Student: What surface does this 63-residue minibinder cover on its target, a bacterial YbhB/YbcL family Raf kinase inhibitor-like protein?

The target is MKVSFADSAWNGEQIPDGQQCSKFWGQGATPSLRVENIPAGANAIIVEFNDRDYSPLSDDGGHGKIGFWVSEGSGRALLPSVPGETDPLPTGSFVEETNRATGDYATPGYLPPCSGGRDHAYFAEVKAVRKVKGAGKPKVLATVKIELGSY

The starting binder is QPVTDADIAAFLDPEFRERLFDESPERYFKFFNRLIGGTKDPEIRRRLLAANAPEADRLGGKP

Computed backbone of the complex, before any changes:
């Protein structure tokens, strides 16, 4: 499976200006992603967002898990940008798991980069899954990491 | 809006950035965020990040 940015503003080196959390006057949204070579049997892509440099949110989608329904057998998908700090999301997307932030950072859904400019490295795990609604944990069929950039 | 050498020099001046923060934390962080998002030189980025660290701490920037 292969993942790339569909929006040239994202380069994996710097978080684009304005993509930080609202606490630092941003309107962050998820990057639009092109996903290729999706395994057969996948019906969703789950993007798990993490901050490498903040241990409580450094794994298992600490910045939130955003899901996208995909057509089975197409082998590729274009994932749209969805707003951060928002639940519910537009049709075709969903909050699989809200971010684990606490206190003043407790927001619904995806938490955008919120370090205040401490040069944290943000990354995502993009998972092709078989998800049956209401049937518990999705079956992971493939995983790829993508670096989002530093903030 | 493009980042200029004059913008970088202004933010790296402690008196200027402290006055800007005291006037408006919003204007301060919008200025900083534009600079850090538009600056690719690793040395300039390190200087901007170091200059911003106290204000990131004041607002409790973490994740």
């Amino acid at each position: 499976m292969k993942v790339s940015f569909a929006d040239s503003a994202w380069n994996g080196e710097q978080i684009p200006d304005g993509q930080q959390c609202s606490k630092f006057w941003g309107q962050g949204a998820t990057p639009s992603l092109r996903v290729e070579n999706i395994p057969a049997g996948a019906n969703a892509i789950i993007v798990e967002f993490n901050d490498r440099d903040y241990s409580p949110l450094s794994d298992d989608g600490g910045h939130g898990k955003i899901g996208f329904w995909v057509s089975e057998g197409s082998g590729r998908a274009l994932l749209p940008s969805v707003p951060g700090e928002t639940d519910p999301l537009p049709t075709g997307s969903f909050v699989e798991e809200t971010n684990r932030a606490t206190g003043d950072y407790a927001t619904p859904g995806y938490l955008p980069p919120c370090s205040g400019g401490r040069d944290h490295a943000y990354f995502a795990e993009v998972k092709a899954v078989r998800k049956v609604k209401g049937a518990g944990k999705p079956k992971v069929l493939a995983t790829v990491k993508i670096e989002l950039g530093s903030y | 809006q493009p980042v200029t050498d004059a913008d970088i020099a202004a933010f790296l001046d402690p008196e200027f950035r402290e006055r800007l923060f005291d006037e408006s934390p919003e204007r301060y962080f919008k200025f900083f965020n534009r600079l850090i998002g538009g600056t690719k030189d690793p040395e300039i980025r390190r200087r901007l990040l170091a200059a911003n660290a106290p204000e990131a701490d004041r607002l409790g920037g973490k994740p």

Tutor: It covers mostly loops and a few strand residues. Binder helix 3 lies against the target's Phe24, Trp25 and Tyr151, helix 4 follows target residues Gly116 to Asp119, and the tail reaches a pocket lined by the target's Tyr54, Leu57, His63 and Tyr105. Every structure and outcome we discuss comes from computation, with no affinity measured.

Student: Each mutant is compared with the parent sequence, the best design so far. Binder Asp22, in helix 2, has no steady target contact. Would Asp22→Asn outcompete the parent?

Tutor: Plausibly not; they look evenly matched in the prediction, so the parent stays. Asn22 makes no steady contact either, and the charge here probably matters little.

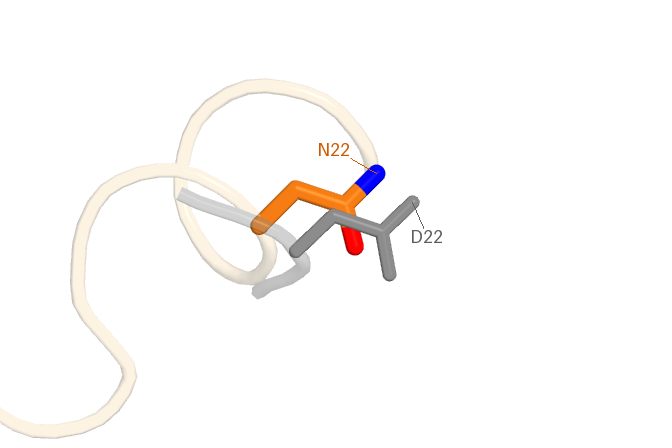
Asp22→Asn, with no target residue near enough to draw; close-ups show old side chains in gray, new ones in orange and target residues in blue. The close-ups each come from a single predicted structure, whose polar contacts are dashed; some don't hold up in repeat predictions, and the text doesn't count them.

Student: Binder Lys30, in helix 3, rests against target Trp25. Does Lys30→Arg improve complementarity?

Tutor: Yes, predicted binding improves, and Arg30 is carried forward. It touches the same tryptophan, so the contacts don't explain the gain.

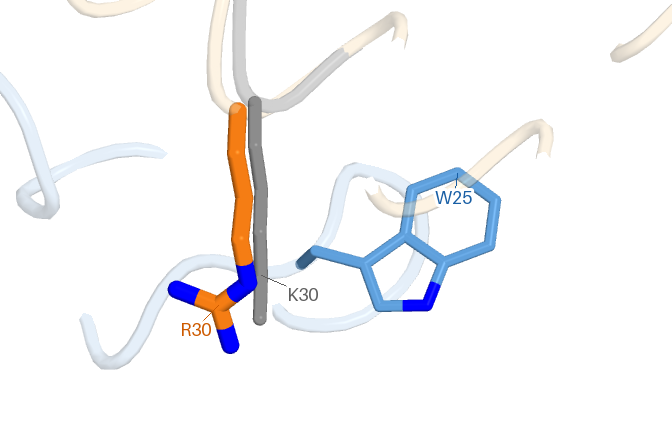
Lys30→Arg beside target Trp25.

Student: In the binder's tail, the Gly61 backbone hydrogen-bonds to target Tyr105. Does Gly61→Gln make a weaker binder?

Tutor: Yes, much weaker in the model. That bond survives, but binder Lys62 loses its backbone bond to target Cys114, and binder Leu59 leaves target Trp25. Glycine may allow a bend that glutamine resists.

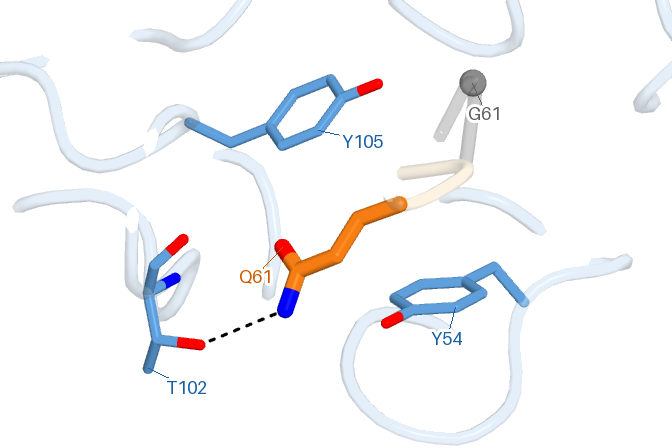
Gly61→Gln near target Tyr54, Thr102 and Tyr105, with the old binder overlaid on the new pose.

Student: Binder Phe29, in helix 3, contacts target Phe24 and Trp25. The binder's terminal Pro63 touches target Tyr54, Leu57, Tyr105, Leu111 and Cys114, and its backbone bonds to His63 and Tyr122. Does Phe29→Thr with Pro63→Val compromise binding?

Tutor: Yes, severely, by prediction. Thr29 keeps only Trp25, and binder Asn33 loses its bond to the Phe24 backbone. Val63 stays in the pocket, adding a backbone bond to Cys114 but dropping the one to His63. I suspect the lost aromatic packing, though this mutant cannot separate the substitutions.

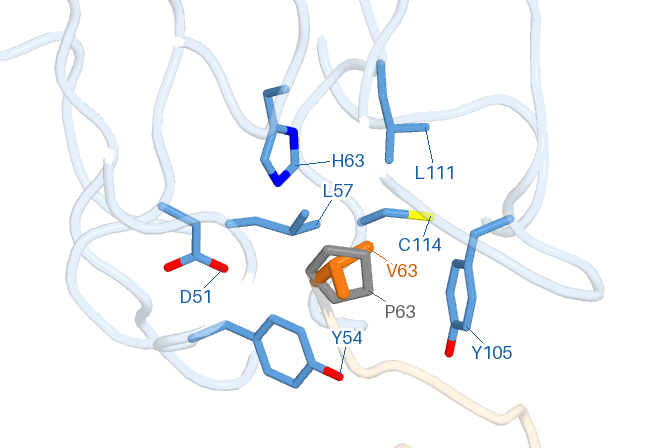
Pro63→Val, paired with Phe29→Thr, among target Tyr54, Leu57, His63 and Tyr105.

Student: Binder Leu49, in helix 4, lies against target Asp119, and Pro63 still fills the pocket. Would Leu49→Ile with Pro63→Val outcompete the parent?

Tutor: Yes, the model suggests it would, and both are kept. Ile49 touches target Arg118 as well as Asp119. Val63 bonds through its backbone to target His63, Tyr122 and Cys114, although two other tail hydrogen bonds go. Neither substitution earns the credit alone, but valine's presence here points to Thr29 as the previous mutant's problem.

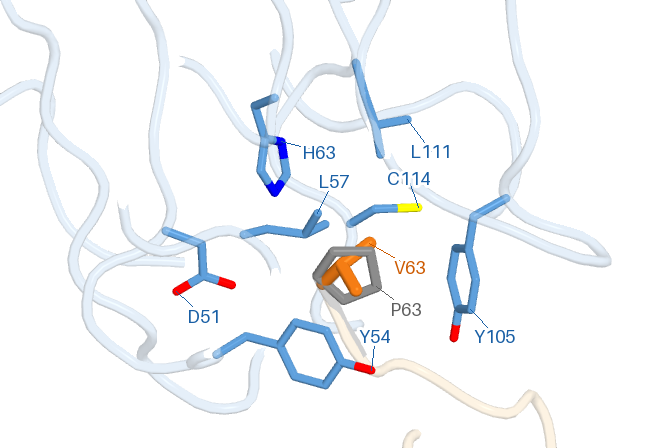
Pro63→Val, paired with Leu49→Ile, among target Tyr54, His63, Tyr105 and Cys114.

Student: In binder helix 3, Glu26 touches target Trp25, while Asn33 contacts target Gln20 and hydrogen-bonds to Tyr151 and the Phe24 backbone. Does Glu26→Arg with Asn33→Trp improve the fit?

Tutor: No, modelled binding worsens greatly. Arg26 still touches Trp25. Trp33 meets target Asp17 and Tyr151 but makes neither hydrogen bond, and binder Arg45 loses its salt bridge to target Asp119. The bulky ring is a likely cause, though Arg26 may contribute.

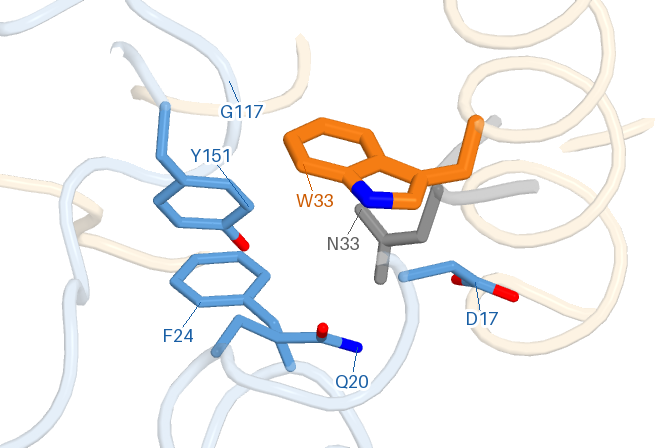
Asn33→Trp near target Asp17, Gln20, Phe24 and Tyr151.

Student: Binder Gly37, in helix 3, only grazes target Gln14, Ile15 and Asp17. Does Gly37→Ala weaken binding?

Tutor: No, it is predicted to strengthen it, and Ala37 joins the parent sequence. Its methyl group settles against Asp17, perhaps filling a small gap, and alanine also generally stabilizes a helix better than glycine.

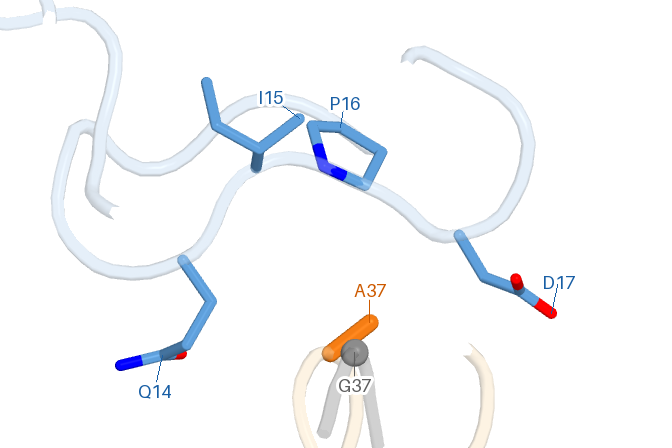
Gly37→Ala beside target Gln14, Ile15, Pro16 and Asp17.

Student: Binder Asn33 has its two hydrogen bonds, and Asp57 in binder helix 4 forms a salt bridge with target Arg118. Does Asn33→Arg with Asp57→Arg compromise binding?

Tutor: Yes, the computed loss is large. Arg33 gains a salt bridge to target Asp17 but gives up both hydrogen bonds, while Arg57 puts a positive charge beside Arg118. The Arg45 salt bridge also goes. Either substitution could be responsible.

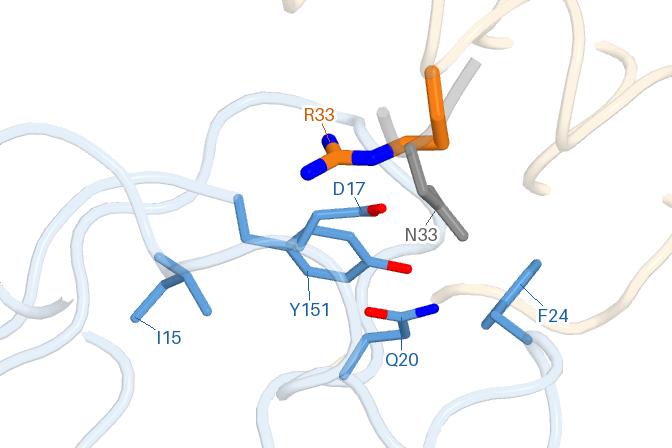
Asn33→Arg near target Asp17, Gln20, Phe24 and Tyr151.

Student: Binder Leu59, ending helix 4, packs against target Phe24 and Trp25, and its backbone bonds to Lys23. Would Leu59→Phe outcompete the parent?

Tutor: No, it is expected to lose. Phe59 keeps those contacts and adds packing against Lys23, but binder Ile36 leaves target Tyr151 and Ile49 leaves target Arg118. The rigid ring may nudge the binder out of position.

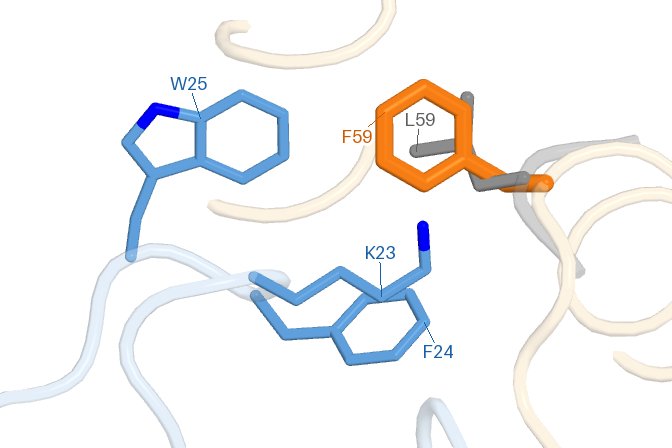
Leu59→Phe against target Lys23, Phe24 and Trp25.

Student: Binder Phe32, in helix 3, covers target Gly117. Does Phe32→Thr improve complementarity?

Tutor: No, predicted binding worsens. Thr32 makes no steady contact, and binder Ile36 shifts from target Tyr151 to Gly117. A glycine leaves its backbone exposed, and threonine is probably too short to cover it.

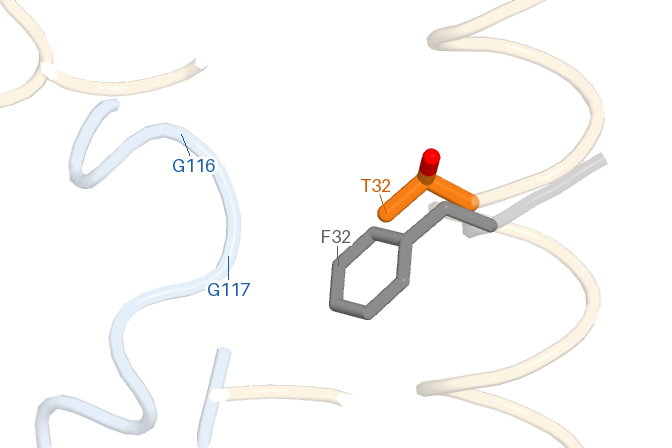
Phe32→Thr opposite target Gly116 and Gly117.

Student: In the current parent, binder Arg30 only brushes target Trp25. Does Arg30→Gly make a weaker binder?

Tutor: No, computed binding is about the same, and Arg30 stays. Gly30 has no steady contact, so this side chain seems dispensable, which cautions against crediting arginine's earlier gain to a specific interaction.

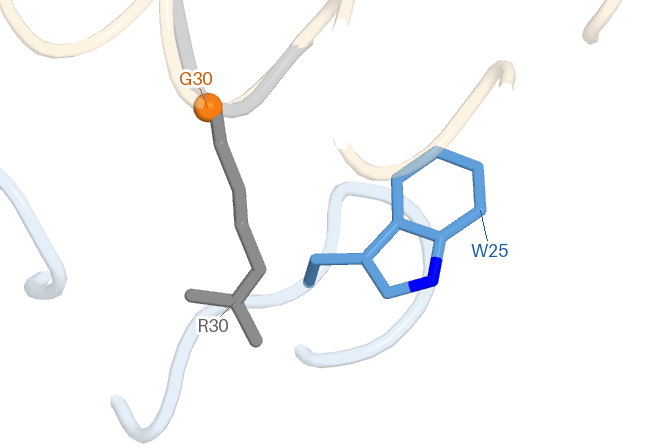
Arg30→Gly near target Trp25.

Student: Does Asn33→Phe alone compromise binding, given the asparagine's bonds to target Tyr151 and the Phe24 backbone?

Tutor: Yes, heavily, in the prediction. Phe33 touches target Gln20, Phe24, Gly116 and Tyr151 but cannot form those bonds, and binder Ile36 and Ala37 lose contacts. This isolates position 33 and, consistent with the tryptophan and arginine mutants, suggests that it needs a compact polar side chain.

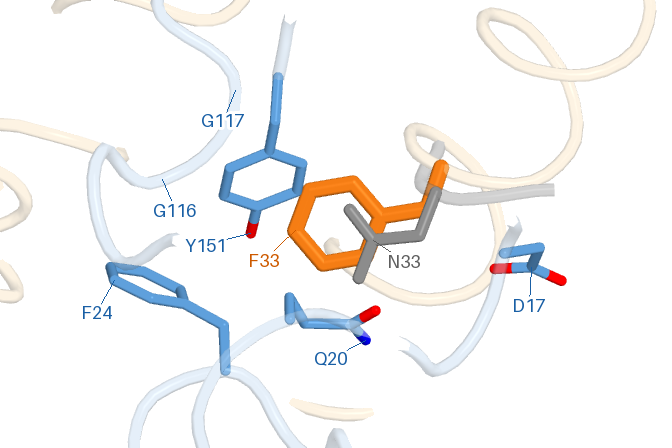
Asn33→Phe among target Gln20, Phe24, Gly116 and Tyr151.

Student: Binder Asn52, in helix 4, hydrogen-bonds to the target's Gly116 backbone, and binder Val63 contacts target Tyr54, Leu57, His63 and Tyr105. Would Asn52→Thr with Val63→Phe outcompete the parent?

Tutor: No, the model has it losing by a wide margin. Thr52 scarcely reaches Gly116. Phe63 adds target Ala101 and Leu111, but binder Lys62 loses its hold on target Tyr105. The missing Gly116 bond, a crowded pocket or both could explain it.

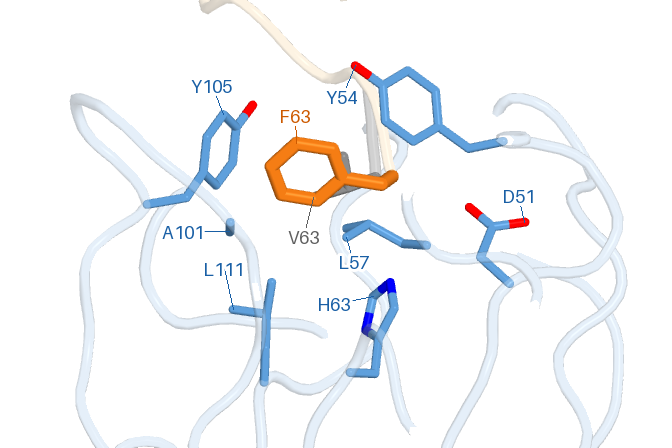
Val63→Phe among target Tyr54, Leu57, His63, Ala101, Tyr105 and Leu111.

Student: Binder Arg45, in helix 4, forms a salt bridge with target Asp119. Does Arg45→Gly improve the fit?

Tutor: No, modelled binding worsens. Gly45 has no steady contact, and new backbone bonds from binder Ile36 and Thr39 to target Gln14 apparently don't replace the charge pair. Glycine may also loosen the helix.

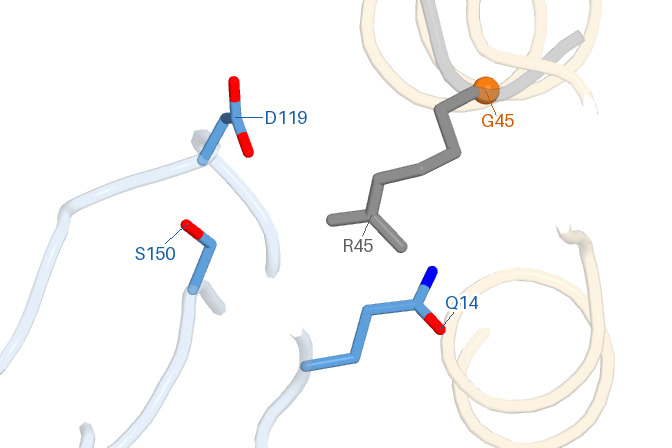
Arg45→Gly near target Gln14, Asp119 and Ser150.

Student: Back at binder Leu59, which rests on target Phe24 and Trp25, does Leu59→Met weaken binding?

Tutor: No, predicted binding is essentially unchanged, so leucine stays. Met59 keeps the same packing and the backbone bond to target Lys23. A flexible hydrophobic chain seems to fit where phenylalanine fits less well.

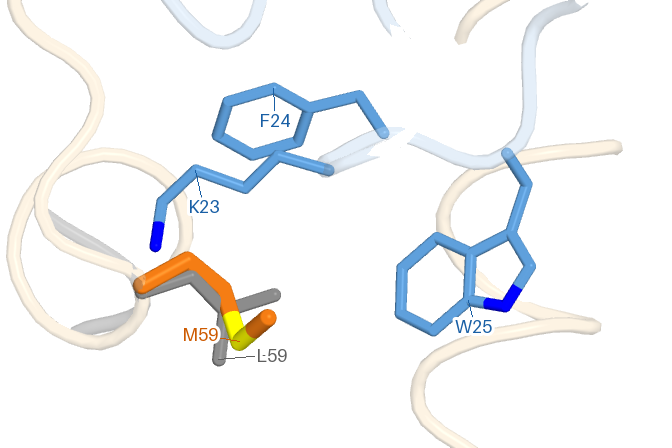
Leu59→Met against target Lys23, Phe24 and Trp25.

Student: Binder Glu26 touches target Trp25, and binder Ile49 lies against target Arg118 and Asp119. Does Glu26→Asp with Ile49→Lys compromise binding?

Tutor: Yes, a large drop is predicted. Asp26 keeps Trp25. Lys49 touches Arg118 and bonds to its backbone but leaves Asp119, while binder Ala56 loses contact with Arg118. A positive charge beside that arginine may be unfavorable, but Asp26 cannot be cleared.

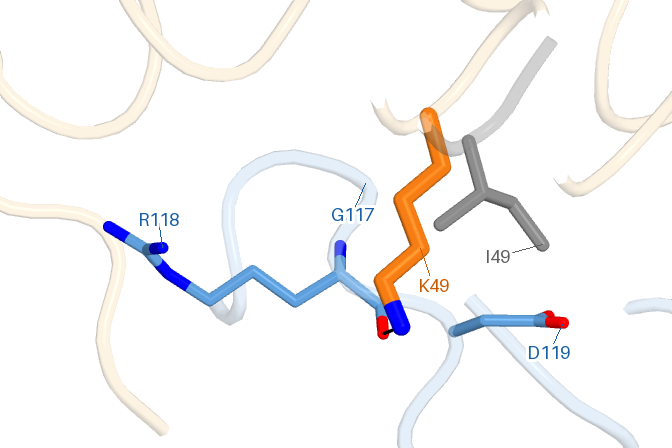
Ile49→Lys beside target Gly117, Arg118 and Asp119.

Student: Binder Val63 sits against target Tyr54, Leu57, His63 and Tyr105. Would Val63→Ala outcompete the parent?

Tutor: Plausibly not; the model rates them about equal, and valine stays. Ala63 packs against only Tyr54 and Tyr105, but its backbone bonds to target Cys114, Ser115 and Tyr122, and binder Lys62 regains a bond to target His120. Backbone bonding may matter more here than filling the pocket.

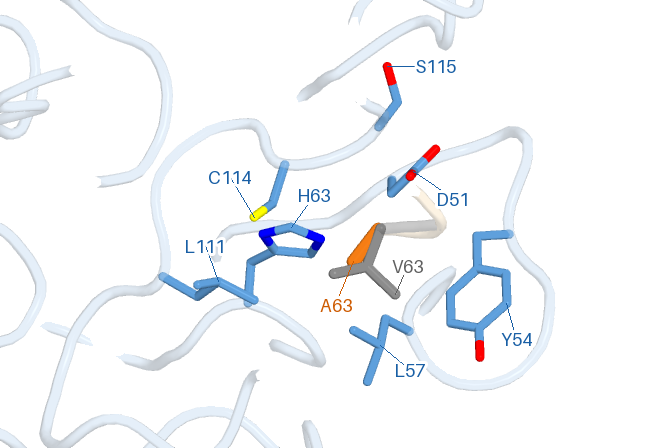
Val63→Ala among target Tyr54, Leu57, His63, Cys114 and Ser115.

Student: Which design is best overall?

Tutor: The one carrying Lys30→Arg, Gly37→Ala, Leu49→Ile and Pro63→Val. It is predicted to bind far better than the starting design, with a confidently modelled interface.

Its sequence is QPVTDADIAAFLDPEFRERLFDESPERYFRFFNRLIAGTKDPEIRRRLIAANAPEADRLGGKV

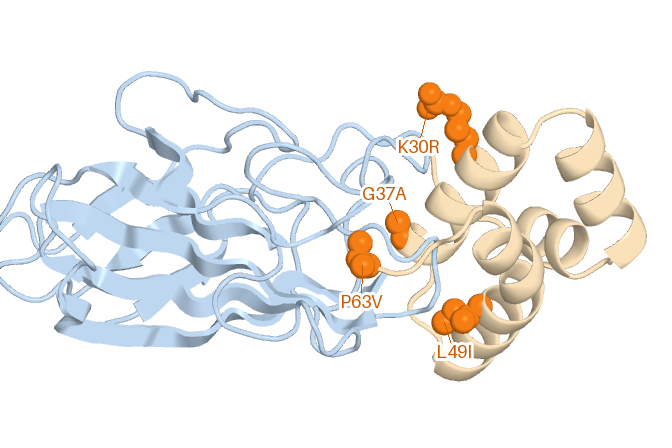
The final complex, with the target pale blue, the binder pale orange and side chains that differ from the start as orange spheres.

Student: So what does this target want from a binder?

Tutor: In binder helix 3, the predictions favor Asn33 bonding to target Tyr151 and the Phe24 backbone, a broad ring at 32 over target Gly117, and alanine at 37 against target Asp17. Phe29 on target Phe24 and Trp25 probably matters too, while binder positions 22 and 30 look tolerant.

In helix 4, they favor Arg45 paired with target Asp119, and leucine or methionine at 59. With evidence only from double mutants, they also favor binder Ile49, Asn52 and Asp57 along target Gly116 to Asp119. In the tail, they favor glycine at 61 and a small terminal residue, valine or alanine, whose backbone can bond within the pocket.

They disfavor bulky residues at binder position 33, phenylalanine at 59, glutamine at 61 and trimming 32 or 45. Less certainly, they warn against a ring at 63 and positive charges beside target Arg118.